Q: The target is a peptidase S9 prolyl oligopeptidase catalytic domain-containing protein from Bacillariophycidae.

Target sequence: MVALQAPVSDREGAMQQEGYTENIASAEKMVQDGKGQEMVPRSYFWAPITAKRFVDLFSIGGVDDYFSSDYTDDELAQRLQHVGTHPNLHTALVAFSGSDEYIPSHVDRKLLSKRLVDAMNTLCIKDGNNSKNVAELLYLESGNHNLSKGPTDAKIFVDRISEILNQIN

Starting minibinder: GKKRVYIVLGGRNPNIRIEVVEINGKKYLVIIYRDEDGKEEVVKFEVDDDDVVVVASSFSDDFFFSSDLFKLSS

This is the structural model for those sequences.
């Protein structure tokens, strides 16, 4: 199984910060110049990161940008549909926090969470006896990013993991 | 058949801690969290040597981007 707790868009979060446009353009130029394995300035990110990794995570259309709300459903499916076809994956649990402080206020969080799960399930093939999707939504409406505010949010997440693990042979 | 468990936390979570421990030659996935009363609860799952649990957090001391899991699964 895979359990994703609060899978938020790194790019949409970064786009709200001052300097994003300049920083991403500089990192893209570094990659274009063959310097993708060199670190970007430490002002760009709180941890050391290469220009290639910075572009992959934070550019619009970056190869590691899986969770952004401004993609179409077809674009999300293109990025995420491999989850539903993975040969050894029983369940992908998506625990999404409805009060996540890192998600921009204009984003419809419940809708986004459903769009992500639906994208992961795009290519799921149901068998005749036990048809079900691989990706499952656990929506914690009052949950914050790290599940530290709701009195039962952490328990709900852990209990669902426990139930899924008991179902795996 | 090998079973793999990947748990990815989206940030530092003071309410949830996940560890893999060995007790008497057996491996356990141990999940520690605080309940509604603030008491620590412990859940243990016996895992095989072939089971791999990856715990990551975007905002822990051992920072891990949530998207890295999809690279590992490809």
């Amino acid at each position: 199984m895979v359990a994703l707790q609060a899978p938020v868009s790194d790019r949409e979060g970064a786009m709200q910060q001052e300097g994003y446009t300049e920083n991403i353009a500089s990192a893209e130029k570094m990659v274009q110049d063959g310097k993708g394995q060199e670190m970007v300035p430490r002002s760009y990110f709180w941890a050391p990161i290469t220009a290639k990794r910075f572009v992959d995570l934070f550019s619009i259309g970056g190869v590691d940008d899986y969770f952004s709300s401004d993609y179409t459903d077809d674009e999300l499916a293109q990025r995420l549909q491999h989850v539903g076809t993975h040969p050894n994956l029983h369940t992908a649990l998506v625990a999404f926090s409805g009060s996540d402080e890192y998600i921009p206020s204009h984003v419809d969080r419940k809708l986004l969470s459903k769009r992500l799960v639906d994208a992961m399930n795009t290519l799921c093939i149901k068998d005749g006896n036990n048809s079900k999707n691989v990706a499952e939504l656990l929506y914690l409406e009052s949950g914050n990013h790290n599940l530290s505010k709701g009195p039962t949010d952490a328990k709900i997440f852990v209990d669902r993991i426990s139930e899924i693990l008991n179902q795996i042979n | 058949g090998k079973k793999r468990v990947y748990i990815v936390l989206g940030g530092r979570n003071p309410n949830i801690r996940i560890e893999v421990v060995e007790i008497n030659g057996k491996k356990y996935l141990v999940i520690i969290y605080r309940d509604e009363d603030g008491k620590e609860e412990v859940v243990k799952f016996e895992v095989d040597d072939d089971d791999v649990v990856v715990v990551a957090s975007s905002f822990s001391d051992d920072f891990f981007f949530s998207s890295d899991l999809f690279k590992l699964s490809s």

A: All structures and binding effects here are predicted from computer-modelled interfaces, not measured.

Q: Quick sanity check on the binder edits Y33→F and F70→Y together: gain, loss, or wash?

A: A predicted wash, so the start remains the incumbent. Binder F33 keeps target K155 and V158 but loses A154. Binder Y70 gives up target F67, reaches H82 and M120, and hydrogen-bonds to the L80 backbone. These trades may cancel.

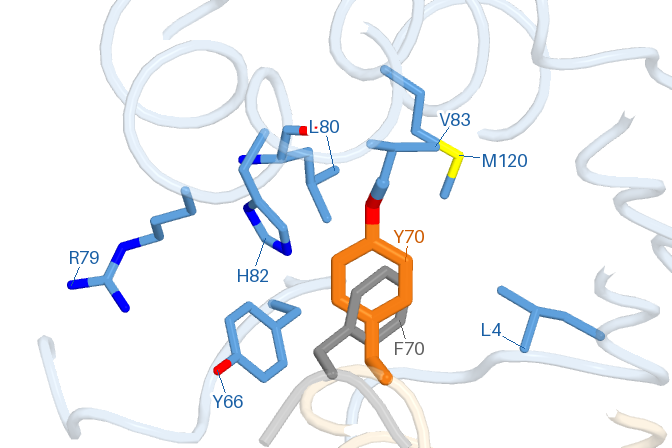
F70→Y near target L80, H82 and M120, with the old side chain gray, the new one orange and target residues blue. Here and below, any dashes link polar atoms that lie close in one sampled model; the text follows the consensus of the predictions, so the two can differ.

Q: True or false: I7→H with N15→D weakens binding.

A: True, as modelled. In the binder's first strand, I7 rests against target A3, which histidine only grazes. In the following loop, N15 donates a hydrogen bond to the target's L147 backbone, which aspartate's side chain cannot do. Either loss could matter.

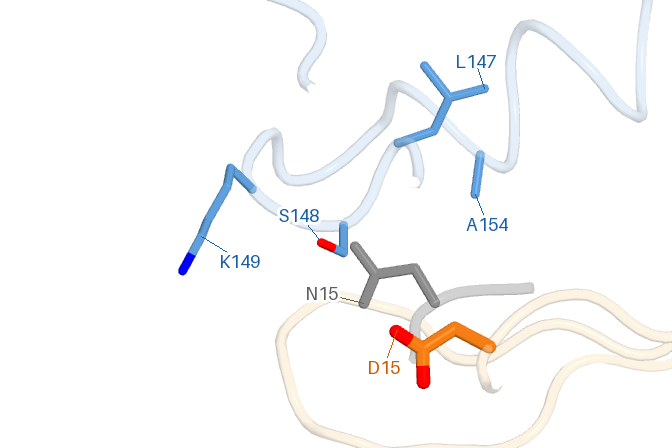
N15→D beside target L147 and S148.

Q: Would N15→E with I31→E hurt how this binder sticks?

A: Yes, it's predicted to hurt badly. No reliable bound arrangement emerges, so the new contacts are unknown. Glutamate cannot donate binder N15's hydrogen bond either, and replacing binder I31 may force a charge against the target's hydrophobic V158.

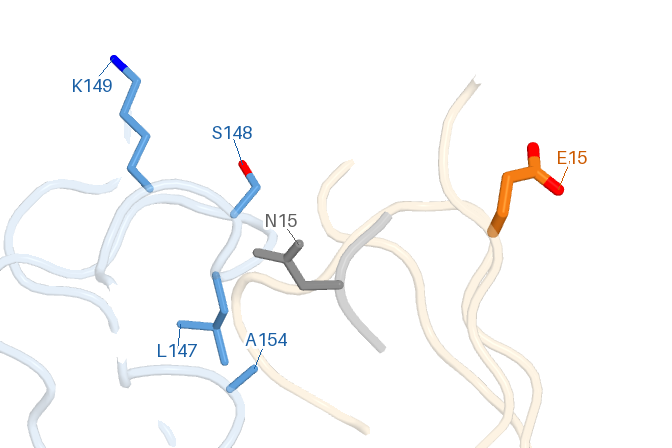
N15→E, laid onto the earlier design's pose, near target L147 and S148.

Q: With V5→P and I7→L, would the binder hold on more firmly?

A: No, less firmly in the prediction. Binder position 5 trades target M1 and L165 for I168. The binder slips: its L7 now pairs with target M1, while its R4 and Y6 lose backbone bonds to M1 and A3 respectively. Proline lacks a backbone NH and fits strands poorly, so it plausibly disturbs the pairing.

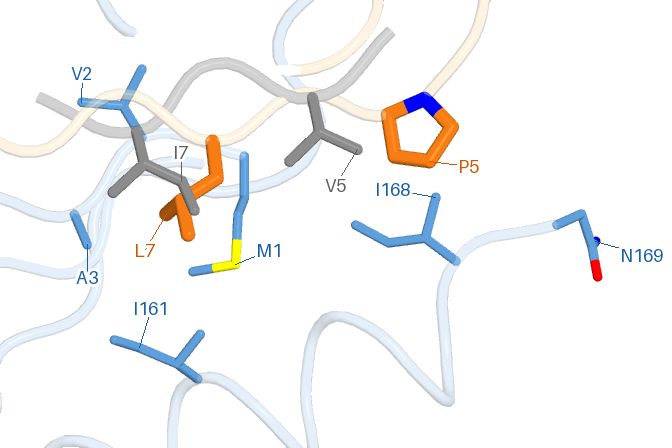
V5→P and I7→L near target M1, A3 and I168, with the old binder laid onto the new pose.

Q: Should the N15→Y design be considered a downgrade from the incumbent?

A: No, a predicted upgrade, and it becomes the incumbent. Tyrosine gives up the hydrogen bond to target L147 but lies against N146 and S148, while binder I16 gains contact with L147. The broad ring probably covers this target loop well enough to outweigh the lost bond.

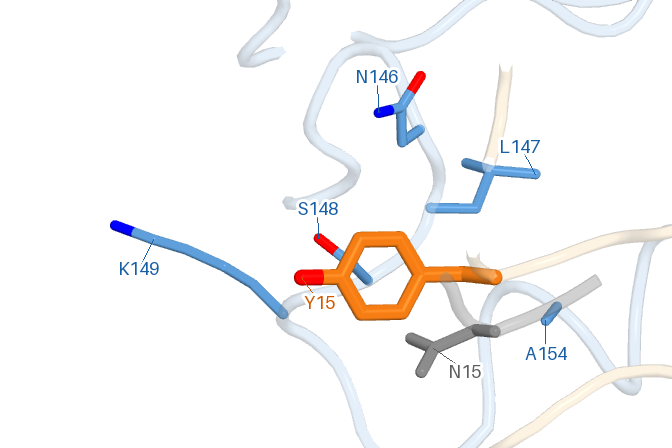
N15→Y beside target N146, L147 and S148.

Q: Would you expect R4→I, D61→P and S73→L to help the binder engage?

A: Yes, they should help, and all three carry forward. Binder I4 preserves the backbone bond to target M1. Binder positions 61 and 73 had no lasting contacts; now the loop proline brushes target W46 and the helix leucine meets H86. Added nonpolar contact may explain the gain, though no edit can be credited alone.

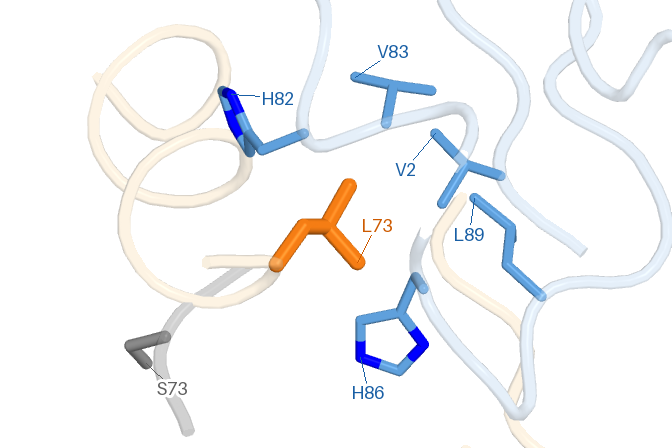
S73→L near target H86, with the old binder laid onto the new pose.

Q: Quick check on K3→H with P14→E: gain, loss, or wash?

A: A predicted loss. Binder H3 sits closer against target I168 than lysine did, but E14 abandons proline's contact with target S148, and binder I16 loses target F157. Proline may have been holding that binder loop in shape.

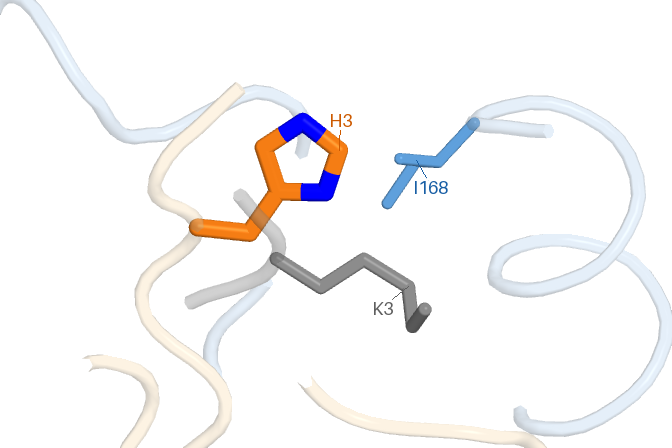
K3→H beside target I168.

Q: True or false: Y15→R with F59→D makes a weaker binder.

A: False; predicted binding barely shifts, and the incumbent stays. Binder Y15 now spans target S148, G150, P151 and A154, whereas arginine finds no stable partner. Binder position 59 leaves target H145 and just brushes W46. Binder Y33 gains target A154 and V158, perhaps compensating, but the contacts don't fully explain the tie.

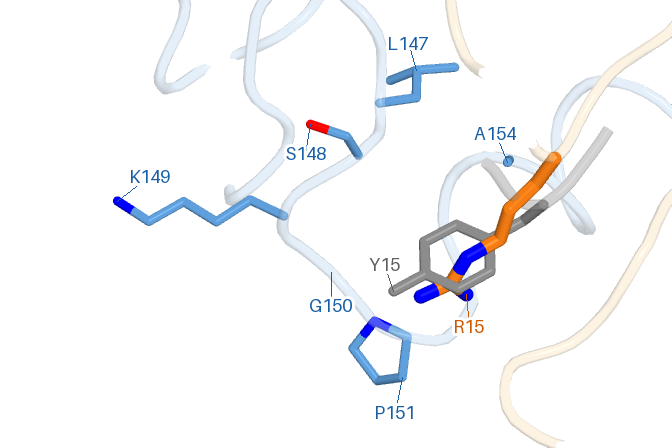
Y15→R near target S148, G150, P151 and A154.

Q: Would Y15→L, F45→N and L73→Q hurt the binder's grip?

A: Yes, severely, according to the prediction. Binder L15 retains only target S148, and binder Q73 scarcely reaches target H86. On the binder's fourth strand, N45 hydrogen-bonds to target S162 and still meets L165, but loses N166. The binder also repositions. Thinner nonpolar contact at several sites is a plausible cause.

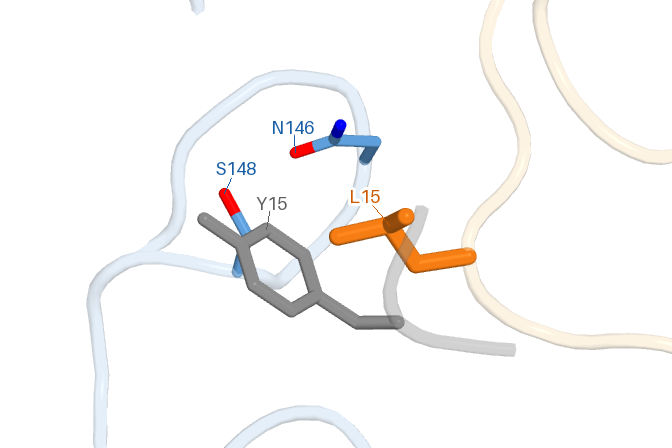
Y15→L near target N146 and S148, with the old binder laid onto the new pose.

Q: Given Y6→F, L29→Y and F59→M, would the binder hold more firmly?

A: No, far less firmly in the model. Binder F6 keeps tyrosine's contacts with target M1, V2 and A3. Binder Y29 presses on target L165, which leucine only skimmed, and binder M59 loses target H145. The binder moves, its I7 and L9 leaving target A3 and F157 respectively. The bulkier residue at 29 might be wedging it away.

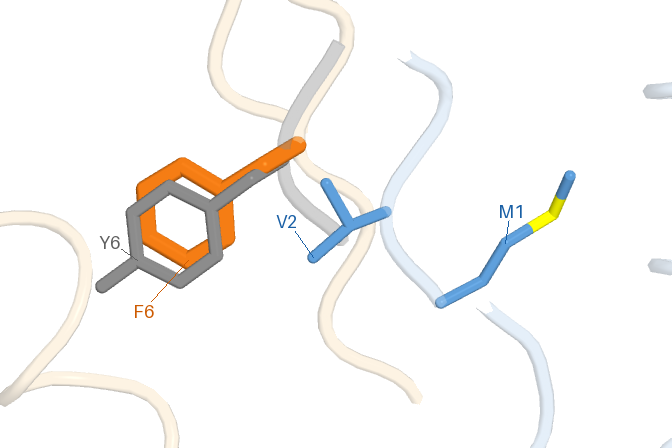
Y6→F beside target M1 and V2.

Q: Is the design with S60→P and F70→L a downgrade?

A: No, a predicted upgrade, and the new incumbent. Binder P60 settles against target W46, which serine hardly reached, and binder F63 joins it there. Binder L70 keeps target Y66, F67 and a backbone bond to H82, but sheds L4, L80, V83 and M120. Binder G10 and G11 gain backbone bonds to target Q5. Proline may steady the loop against the tryptophan, or leucine may let the helix seat better; the pair leaves that open.

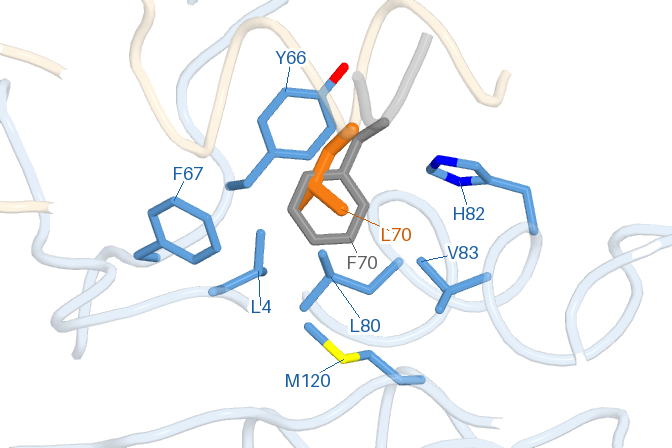
F70→L near target Y66, F67 and H82.

Q: Would you expect I4→L with V8→A to help engagement?

A: No, they should hinder it. Both binder positions keep their backbone bonds, but position 4 loses target N88, position 8 loses target L4, and the binder shifts. Isoleucine and valine branch near the backbone and favor strands, so the replacements may weaken both shape and packing.

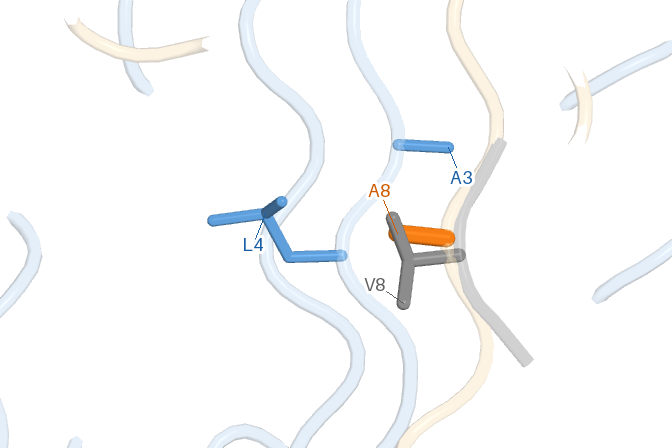
V8→A beside target A3 and L4.

Q: K3→P, V8→A and F63→S: gain, loss, or wash?

A: A loss, as computed. Binder P3 meets target I168, where lysine only grazed N169, and binder A8 again loses target L4. Binder position 63 leaves target W46, A47 and R53, instead touching P7 and F67 and hydrogen-bonding to the target's A6, V8 and D10. Those new bonds may not repay the lost hydrophobic contact.

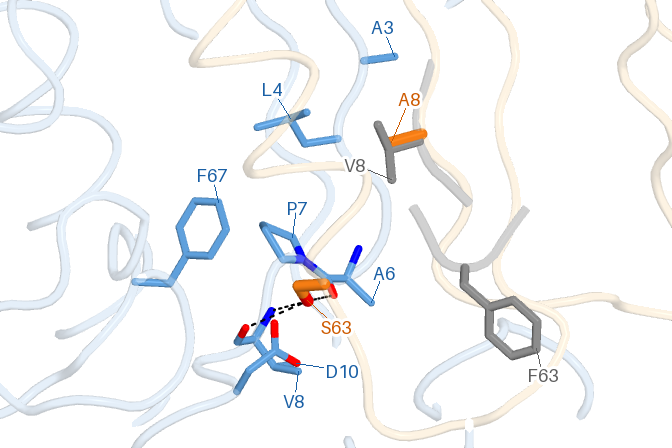
F63→S and V8→A near target L4, A6, P7 and D10, with the old binder laid onto the new pose.

Q: True or false: D37→E, D62→L and S66→K weaken the binder.

A: True, it is predicted to be weaker. Binder positions 37 and 62 have no persistent target contact before or after. In the binder's helix, S66 nestles against target L4, P7 and F67. Lysine loses P7 and hydrogen-bonds to the target's Q5 and A6 backbone, while binder G10 and G11 lose bonds to Q5. It may compete with the binder's own backbone.

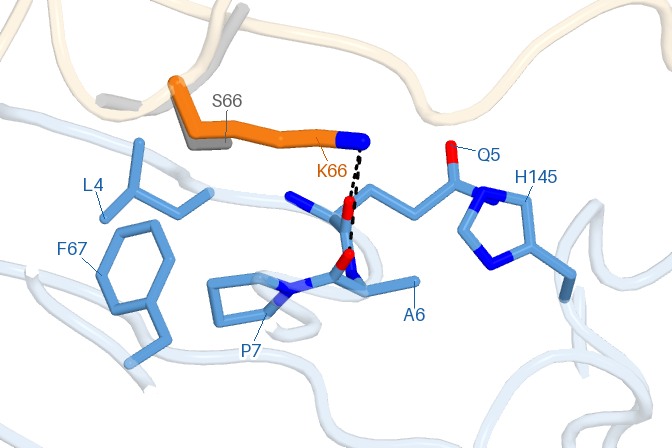
S66→K near target L4, Q5, A6 and F67.

Q: Would Y6→W, R12→E and E36→D hurt binding?

A: Yes, they're predicted to hurt. Binder W6 keeps its backbone bonds but loses tyrosine's contact with target V2, suggesting the larger ring fits less well. Binder E12 still bonds to target N146, and binder D36 still touches target P151. Binder G10 and G11 again lose bonds to target Q5.

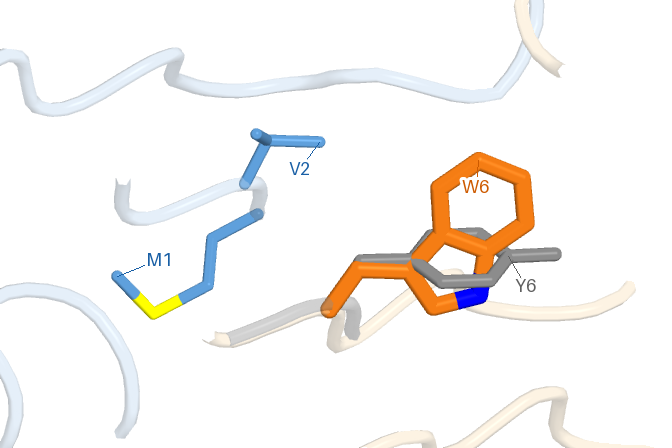
Y6→W beside target M1 and V2.

Q: With only D62→L and S66→K, would the binder hold more firmly?

A: No, less firmly in the model, so the earlier loss did not require D37→E. Binder K66 keeps target P7 this time, yet again bonds to Q5 and A6 as binder G10 and G11 lose their Q5 bonds. That fits the competition idea, although binder L62, still without target contact, could also be responsible.

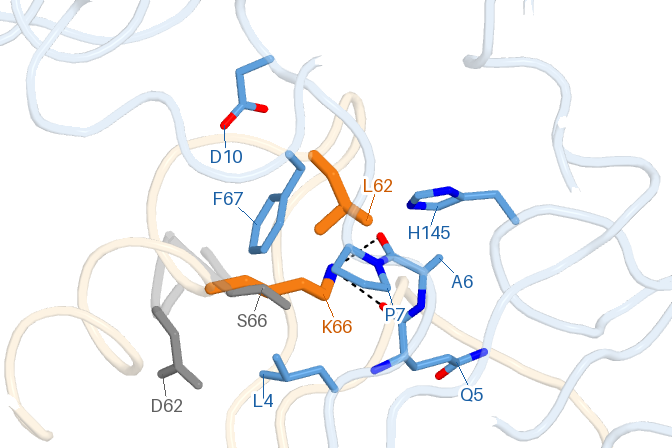
S66→K and D62→L near target Q5, A6, P7 and F67.

Q: Should K3→S, I4→P and V8→A count as a downgrade?

A: Yes, a predicted downgrade. Binder S3 exchanges a faint touch on target N169 for hydrogen bonds to the M1, N88 and H90 backbone. Binder P4 adds target H86 and L89, and binder A8 retains target L4 here. However, binder V5, G11 and I18 lose target M1, Q5 and V158 respectively, so local gains may cost the fit elsewhere.

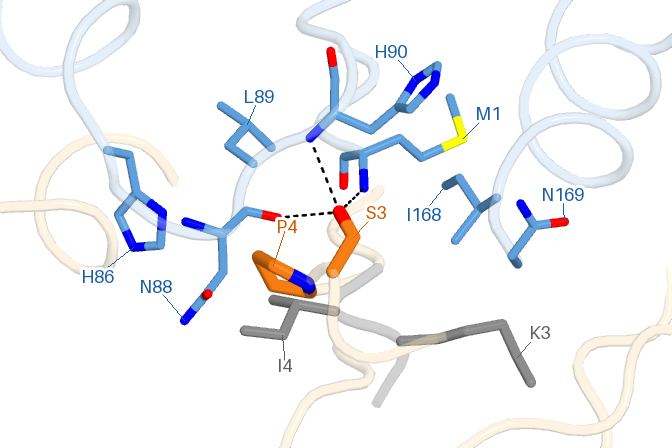
I4→P and K3→S near target M1, H86, N88 and H90.

Q: Would you expect I4→L, G10→M and K71→E to help engagement?

A: No, they should hinder it greatly. Binder L4 loses target N88. Binder M10 lays a side chain against target Q5 and H145 but loses some of glycine's backbone bonding to them. Binder K71 forms salt bridges with target D56 and D64; glutamate loses these and is probably repelled. Crowding and charge reversal could both contribute.

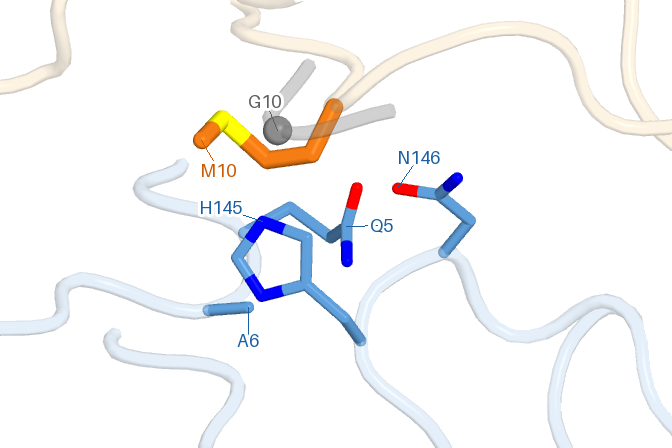
G10→M near target Q5 and H145.

Q: Which design is best overall?

A: The one carrying R4→I, N15→Y, S60→P, D61→P, F70→L and S73→L. It is predicted to bind far better than the start, with a confidently modelled interface.

Its sequence: GKKIVYIVLGGRNPYIRIEVVEINGKKYLVIIYRDEDGKEEVVKFEVDDDDVVVVASSFPPDFFFSSDLLKLLS

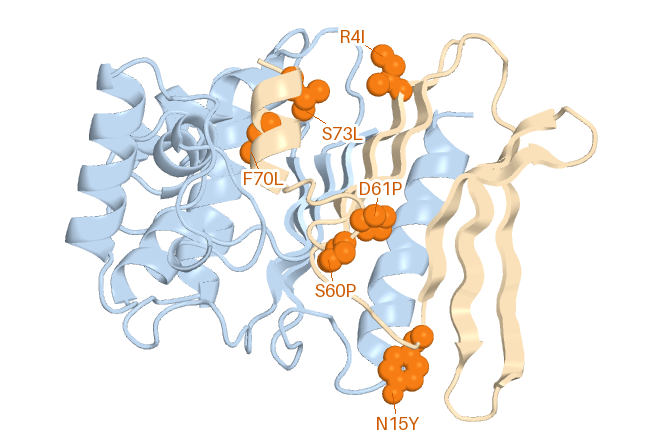
The final complex, with the target pale blue, the binder pale orange and side chains that differ from the start as orange spheres.

Q: What does this target want from a binder?

A: The predictions favor a strand, binder positions 4 to 10, paired with the backbone of target M1, A3 and Q5. It suits branched hydrophobic residues at 4, 5, 7 and 8, tyrosine at 6 and glycine at 10. Next, binder P14 and Y15 cover the target loop around S148. Tyrosine is the only edit tested alone, though a design with arginine there ties. Binder I16, I18, I31 and F45 supply nonpolar surface for the target helix bearing F157, V158 and L165.

Toward the binder's other end, the favored design sets P60 and F63 against target W46, a small residue at 66, and leucines at 70 and 73 against target Y66, F67 and H86. Charges are complementary: binder K71 meets target D56 and D64, binder D68 meets target R53, and binder E41 meets target K155.

The predictions lean against proline in the pairing strand, alanine at 8, acids at 15, 31 or 71, and long side chains at 10 or 66, though all these came alongside other edits. Extra contacts often fail to help when the backbone pairing suffers.